The target is a bacterial superoxide dismutase.

Target sequence: MKIIAIEKEFKDVDWSNKSDILEQEARHVHGLYISEYLREIYFTEDNNAVLIMECKSLEHAKEILDELPLVKAKLIKFKIMQLNPYSGYKRIIKKDNIQEK

Starting antibody Fv, numbered sequentially along each chain: VH: EVQLVESGGGLVQPKGSLKLSCAASGFDDDYLSANWVRQAPGKGLEWVARISPKVNGYVTYYADSVKDRFTISRDDSQSMLYLQMNNLKTEDTAMYYCVRLIFKYWGQGTSVTVSS VL: DIQMTQSPASLSASVGETVTITCRASGNIDNELAWFQQKQGKSPQLLVYNADTLVDGVPSRFSGSGSGTQYSLKINSLQPEDFGSYYCQHSYEEVYTFGGGTKLEIK

Computed backbone of the complex, before any changes:
Amino acid sequence: MKIIAIEKEFKDVDWSNKSDILEQEARHVHGLYISEYLREIYFTEDNNAVLIMECKSLEHAKEILDELPLVKAKLIKFKIMQLNPYSGYKRIIKKDNIQEK
Amino acid sequence: EVQLVESGGGLVQPKGSLKLSCAASGFDDDYLSANWVRQAPGKGLEWVARISPKVNGYVTYYADSVKDRFTISRDDSQSMLYLQMNNLKTEDTAMYYCVRLIFKYWGQGTSVTVSS
Amino acid sequence: DIQMTQSPASLSASVGETVTITCRASGNIDNELAWFQQKQGKSPQLLVYNADTLVDGVPSRFSGSGSGTQYSLKINSLQPEDFGSYYCQHSYEEVYTFGGGTKLEIK
């Protein structure tokens, strides 16, 4: 199952002197990438993380993300949702090759 | 395909000890916490203990009611979760559940009765 | 520790009615709240997590809502299979807590 996770920073978080937990986060994120639960990671213009994940379920993704150092420390949280394949190509495949059902 | 099977329950005297086991299958354990939850006869649910995954150093957390008497542990190589229960009291009498994946998966439970 | 106060403790309703069960947390749990259904003699089943997200396969007549310290489970158009006990639980901090439960009886 393909999942997008979008970071939401908690209000009024002081990011000063967070270098140790940020290093722990990066090590954990690297582990998720090597394990293939994490496929891609980017930051938005506002420095919010966007993760593309491959997990068994939304519940699986939530528990994986809940173990991240920044999430455990209540510094960030994620909104998650399932991604489905682009369905629009059906409109041109049916026209070109396959009768309507 | 996810299965959780508890074992090791039984009848035990007060101040006695008992070790519960939970065999798990169908999990990748490297990034998942594991929990014990109990339910006394005719009563509500009580969370008992949690252990973090290996990546977070197997940190343990306990309900106040069992702290310093119970020990949660895991063996990821055998896909096992354990609850060592010491200095048992009559109020520890309950069905004990192994619980995984944000409480989505529950075993059938193992019954513990603490009675003189 | 954050405590969960669940109400009502018991509730009777007829098939087709709408019911609401509430949970109040003693501190902010920032939507880290789950709802469970337990039928007599069975293990609990997760219905809702993150306050408002239905587990796949849960009927759409169930809905969760709330924020901060106050949360609700609503069951629209009650069915006979909905009777049983309902529990809320927070997972916001390191120690988790269940509500006291609500026994839902169908008239």

All structures and binding effects described here are computed predictions, not measurements.

## Mutant 1: VH D28N

In this model, VH D28N appears to leave binding about the same. VH Asp28, in CDR-H1, hydrogen-bonds to and rests against target Tyr37. Neutral asparagine only grazes that ring, and VH Tyr31 loses its hydrogen bond to target Ser35. These contacts seem dispensable, and the parent sequence stays.

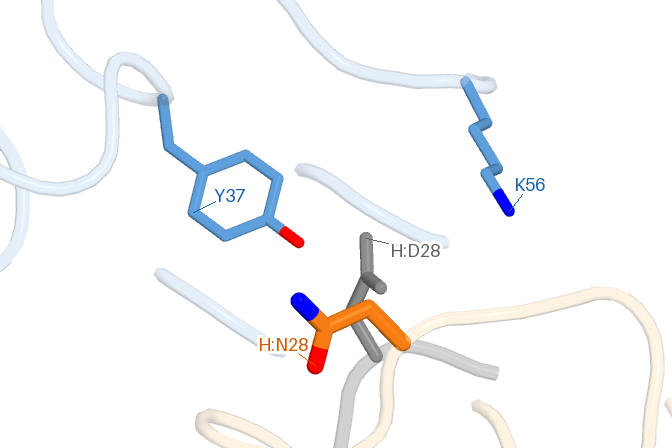
VH D28N near target Tyr37 and Lys56, with the old side chain gray, the new one orange and target residues blue. Each close-up shows one of several predicted models, with close polar atoms joined by dashes; only those that persist from model to model count as bonds in the text.

## Mutant 2: VH D28N + VL E32Q + VL Y49R

Swapping in these edits is predicted to weaken binding. VH Asn28 again loosens contact with target Tyr37. VL Gln32 avoids the like charge of target Asp66 but reduces a salt bridge with Lys62 to a hydrogen bond. VL Arg49 gains a salt bridge to target Glu59 while giving up packing on Lys62. Since D28N alone was neutral, suspicion falls on the VL edits. None is kept.

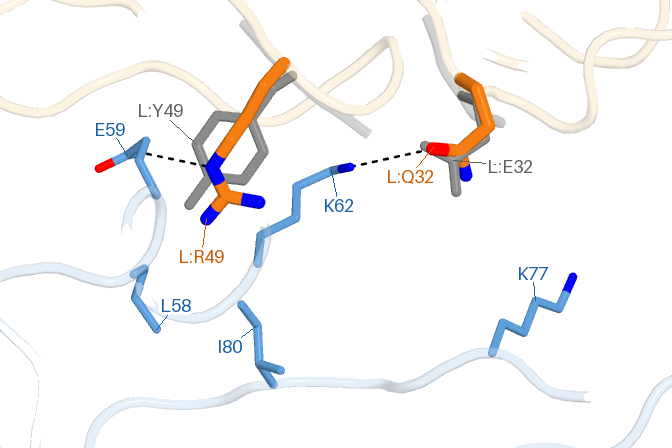
VL Y49R and E32Q with target Leu58, Glu59, Lys62, Lys77 and Ile80.

## Mutant 3: VH V55L

The computed call for VH V55L is essentially no change. In CDR-H2, valine touches target His28, and the longer leucine also reaches Gly31 and Leu32. However, VH Tyr31 loses its contacts with target Gly31, Leu32 and Ser35. The two side chains may compete for one patch, so that gains and losses cancel. Valine stays.

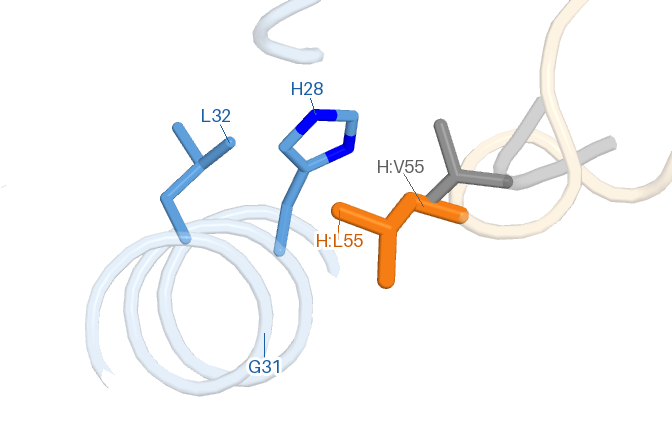
VH V55L beside target His28, Gly31 and Leu32.

## Mutant 4: VH Y31L + L32V + S33H

With these edits, predicted binding suffers badly. In the parent sequence, VH Tyr31 lies against target His28, Leu32 and Tyr37, VH Leu32 meets target His60 and Glu63, and VH Ser33 hydrogen-bonds to Glu63 and Glu67. The mutant cannot be placed reliably and is dropped. Lost aromatic surface or crowding by histidine could be responsible.

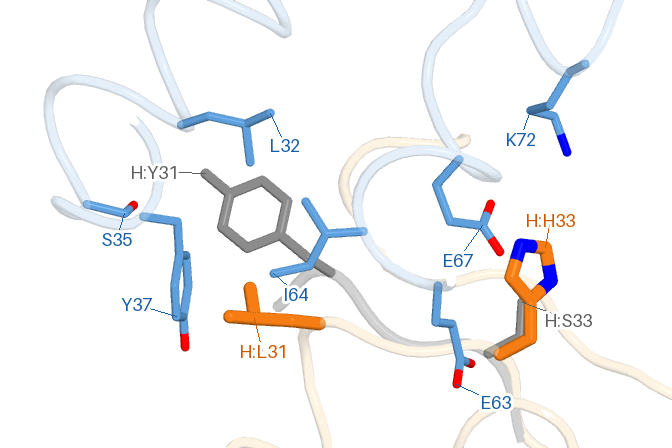
VH Y31L and S33H laid onto the parent pose, near target Leu32, Tyr37, Glu63 and Glu67.

## Mutant 5: VL Y49E + N50T + V55T

I'd call this combination a heavy loser for predicted binding. VL Tyr49 originally lies against target Glu59 and Lys62, VL Asn50 hydrogen-bonds to Lys62, and VL Val55 skims Glu59. No dependable complex emerges for the mutant. Placing a carboxylate beside target Glu59 is a plausible cause, though untested alone. The parent sequence stands.

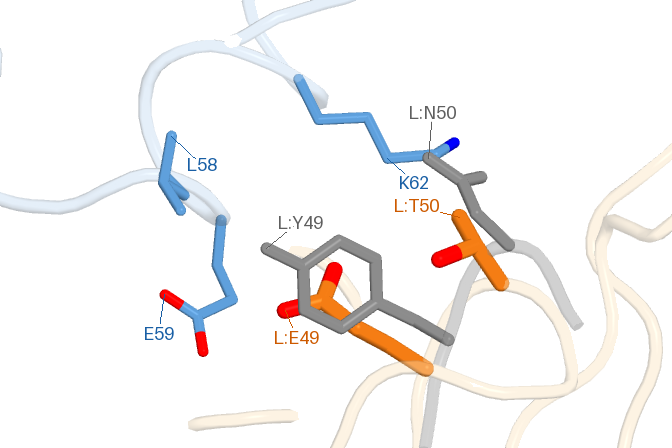
VL Y49E and N50T with target Leu58, Glu59 and Lys62.

## Mutant 6: VH L32Y + VH P53I + VL D30N

This variant is expected to lose affinity. VH Tyr32 keeps target His60 and hydrogen-bonds to Ser57, but leaves Glu63. VH Ile53 loses proline's packing against target Glu67. VL Asn30 touches target Phe10 but, being uncharged, forfeits the salt bridge to Lys77. The binder also shifts, breaking CDR-H1 hydrogen bonds to target Gly31, Tyr37 and Lys56. All three edits are discarded.

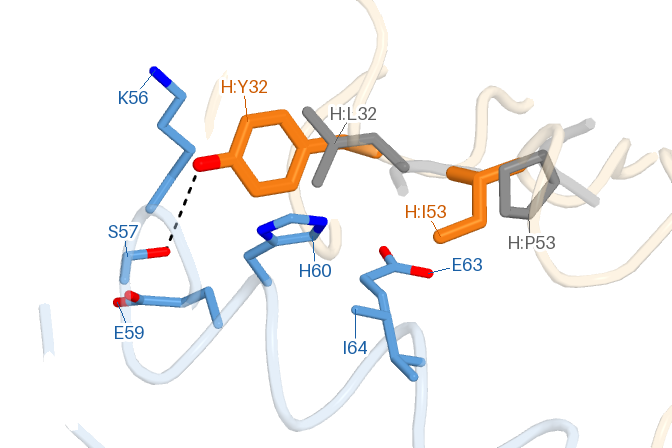
VH L32Y and P53I, with the old binder laid onto the new pose, near target Ser57, His60, Glu63 and Ile64.

## Mutant 7: VH P53K

In the model, VH P53K leaves the binder far worse at binding. VH Pro53 sits against target Glu67, so lysine might seem a natural partner, yet no credible binding arrangement is found. Proline's compact ring may fit a tight space or hold CDR-H2 in shape, which a long, flexible side chain would struggle to do. Proline stays.

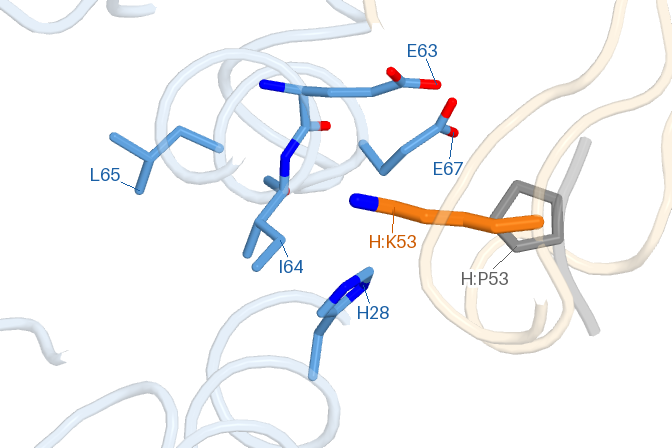
VH P53K laid onto the parent pose, near target His28, Glu63, Ile64 and Glu67.

## Mutant 8: VH L101R

Swapping in VH L101R gives a weaker predicted binder. This CDR-H3 leucine packs against target Glu59 and His60, with its backbone hydrogen-bonded to Glu63. Arginine forms a salt bridge to Glu63 and a hydrogen bond to Ser57, but loses the backbone bond and the Glu59 packing, and approaches positively charged Lys56. The new polar contacts apparently cannot repay those costs, so the edit is dropped.

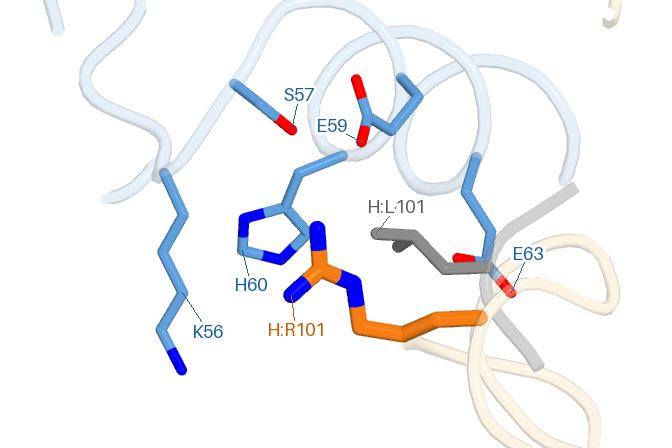
VH L101R among target Lys56, Ser57, Glu59, His60 and Glu63.

## Mutant 9: VL Y49F

The computed call for VL Y49F is a gain. Removing the hydroxyl from this framework residue preserves packing against target Glu59 and Lys62 and adds Leu58. The site probably suits a nonpolar ring lying against leucine and the carbon stems of the charged residues. That also fits the poorer mutants carrying arginine or glutamate here. This becomes the parent sequence.

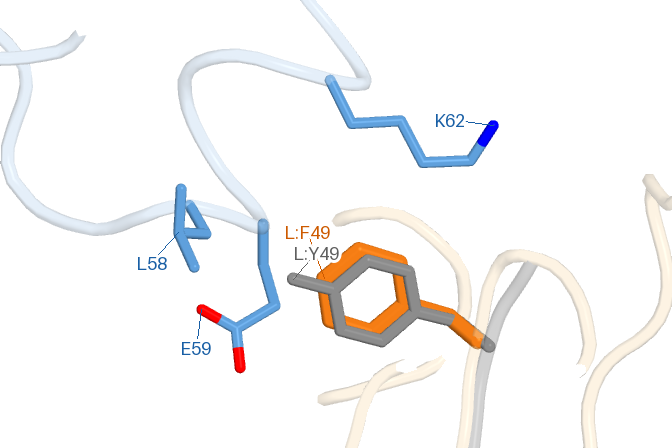
VL Y49F against target Leu58, Glu59 and Lys62.

## Mutant 10: VH Y31F + VH L32F + VL D30F

On these edits, modelled binding suffers. VH Phe31 covers much the same patch as tyrosine but cannot hydrogen-bond to target Gly31 or Ser35. VH Phe32 extends packing from target Glu63 to His60 and Ile64. VL Phe30 meets target Phe10 at the expense of the Lys77 salt bridge. Extra nonpolar contact seems insufficient to replace the polar links, and the edits are not kept.

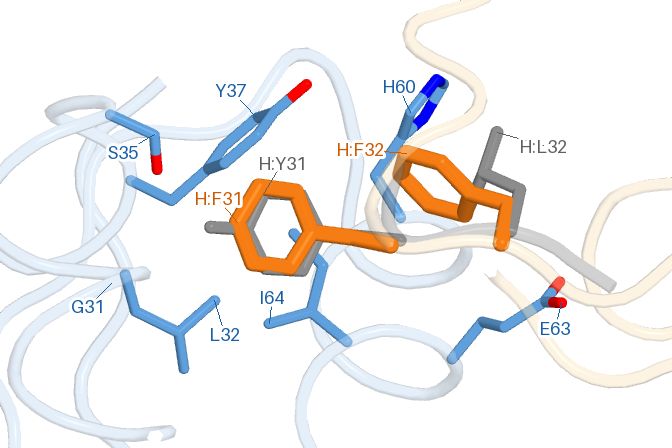
VH Y31F and L32F with target Gly31, Ser35, Tyr37, His60, Glu63 and Ile64.

## Mutant 11: VH L32V + P53L + L101V

I'd call this set a loser for predicted binding. Each replacement keeps its target partners: Glu63 for VH Val32, Glu67 for VH Leu53, and Glu59, His60 and Glu63 for VH Val101. Only the packing of VH Asp28 on target Tyr37 disappears, so the contacts do not explain the decline. The parent sequence is unchanged.

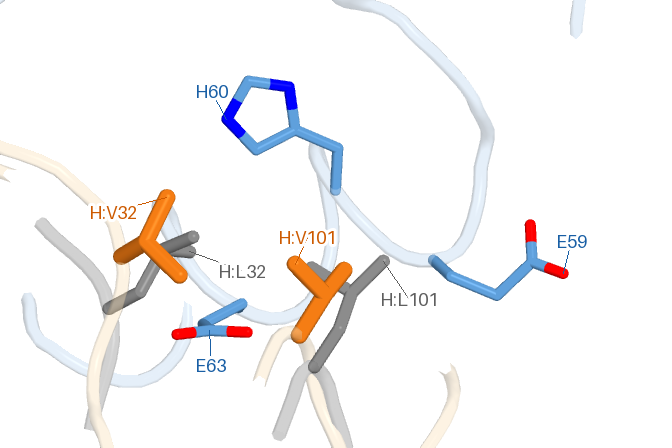
VH L101V and L32V near target Glu59, His60 and Glu63.

## Mutant 12: VH L101M

The VH L101M variant is predicted to gain affinity. Like leucine, methionine packs against target Glu59 and His60 and keeps the backbone hydrogen bond to Glu63. VL Val55 now also settles against target Glu59. With so little change in contacts, the reason is uncertain, but an unbranched, uncharged side chain may fit this surface more closely. The edit joins the parent sequence.

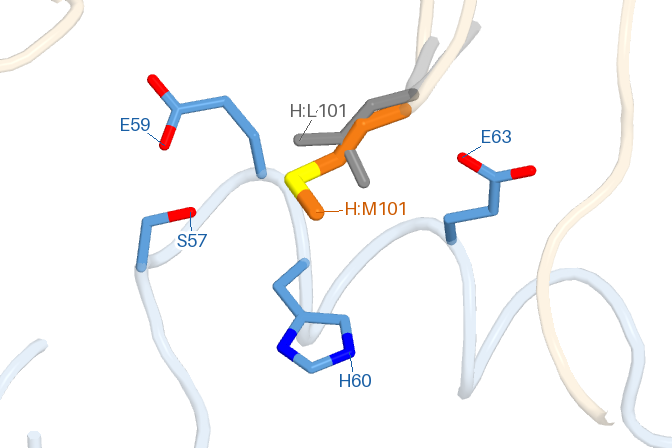
VH L101M beside target Ser57, Glu59, His60 and Glu63.

## Mutant 13: VL Y92W

In this model, VL Y92W appears to leave binding no better or worse. In CDR-L3, tryptophan retains tyrosine's packing and backbone hydrogen bond with target Lys74, and also reaches Phe10. Meanwhile, VH Arg50 comes near the like charge of target Lys72, possibly offsetting that contact. The edit is not carried forward here.

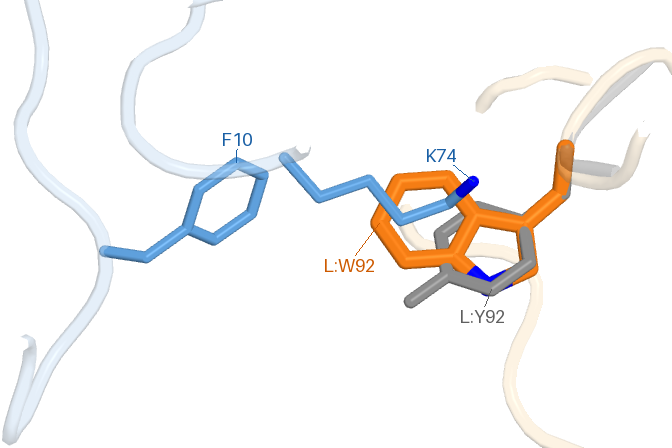
VL Y92W with target Phe10 and Lys74.

## Mutant 14: VH Y31W + VH F103G + VL Y92W

Swapping in these edits yields a stronger predicted binder. VH Trp31 spreads across target His28, Gly31, Leu32, Ser35 and Tyr37. It gives up tyrosine's hydrogen bond to Gly31 but, unlike phenylalanine, keeps one to Ser35. VH position 103 has no lasting target contact before or after, so any effect is probably indirect. VL Trp92 again reaches target Phe10. Because Y92W alone was neutral, the VH edits are the likelier contributors, though neither is isolated. All three enter the parent sequence.

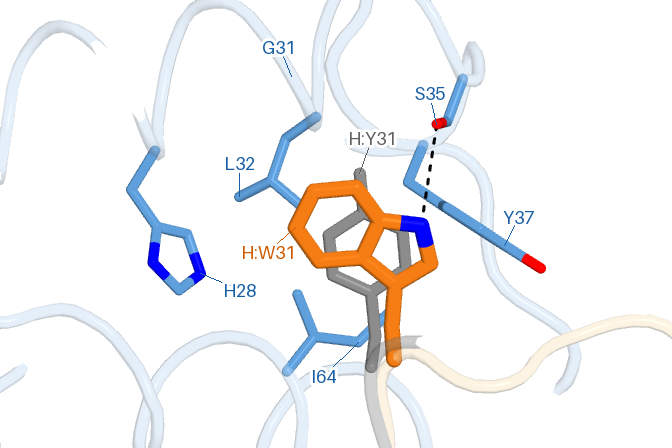
VH Y31W against target His28, Gly31, Leu32, Ser35 and Tyr37.

## Mutant 15: VL E93D

The computed call for VL E93D is little or no change. Both glutamate and the shorter aspartate only brush target Lys74, so this CDR-L3 position probably contributes little with either. Elsewhere, VH Leu32 gains contact with target Ile64, while VH Gly26 loses its backbone hydrogen bond to Lys56. Glutamate stays.

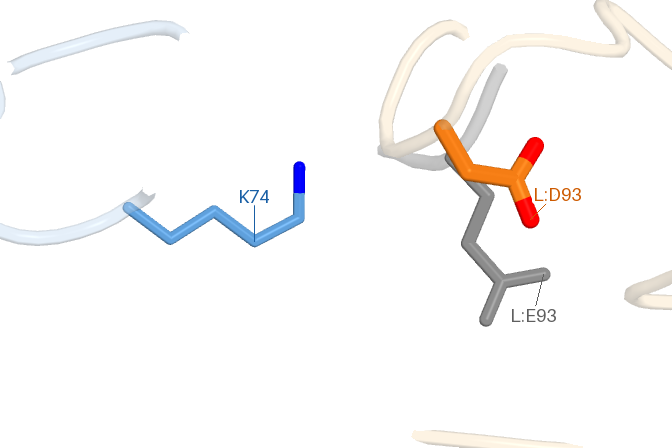
VL E93D near target Lys74.

## What the predictions favor

The best design is mutant 14, predicted to bind far better than the start. It carries VH Y31W + L101M + F103G and VL Y49F + Y92W.

Final sequence: VH: EVQLVESGGGLVQPKGSLKLSCAASGFDDDWLSANWVRQAPGKGLEWVARISPKVNGYVTYYADSVKDRFTISRDDSQSMLYLQMNNLKTEDTAMYYCVRMIGKYWGQGTSVTVSS VL: DIQMTQSPASLSASVGETVTITCRASGNIDNELAWFQQKQGKSPQLLVFNADTLVDGVPSRFSGSGSGTQYSLKINSLQPEDFGSYYCQHSWEEVYTFGGGTKLEIK

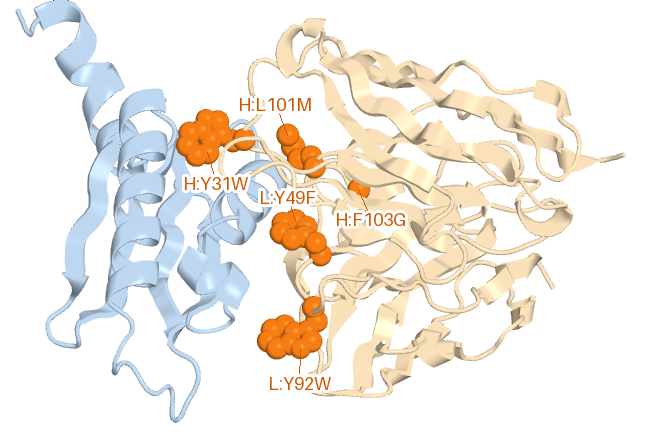
The final complex, with the target pale blue, the binder pale orange and side chains that differ from the start as orange spheres.

The predictions favor close, largely nonpolar packing along the target helix from Leu58 to Glu67: phenylalanine at VL 49, methionine at VH 101 and compact proline at VH 53, with VH Leu32 and Ile102 retained. The backbones of VH 33, 101 and 102 hydrogen-bond to target Glu63. On either side, the best design uses a large aromatic hydrogen-bond donor at VH 31, near target Ser35, and an aromatic ring at VL 92, against Lys74.

It also preserves the salt bridges from VH Lys104, VL Glu32 and VL Asp30 to target Glu59, Lys62 and Lys77, respectively. Every mutant that removed either VL charge fared worse, although always alongside other edits.

Avoid replacing VH Pro53, and avoid trading packing for charge at VH 101 or VL 49. Even on this acidic helix, a new salt bridge does not guarantee better predicted binding.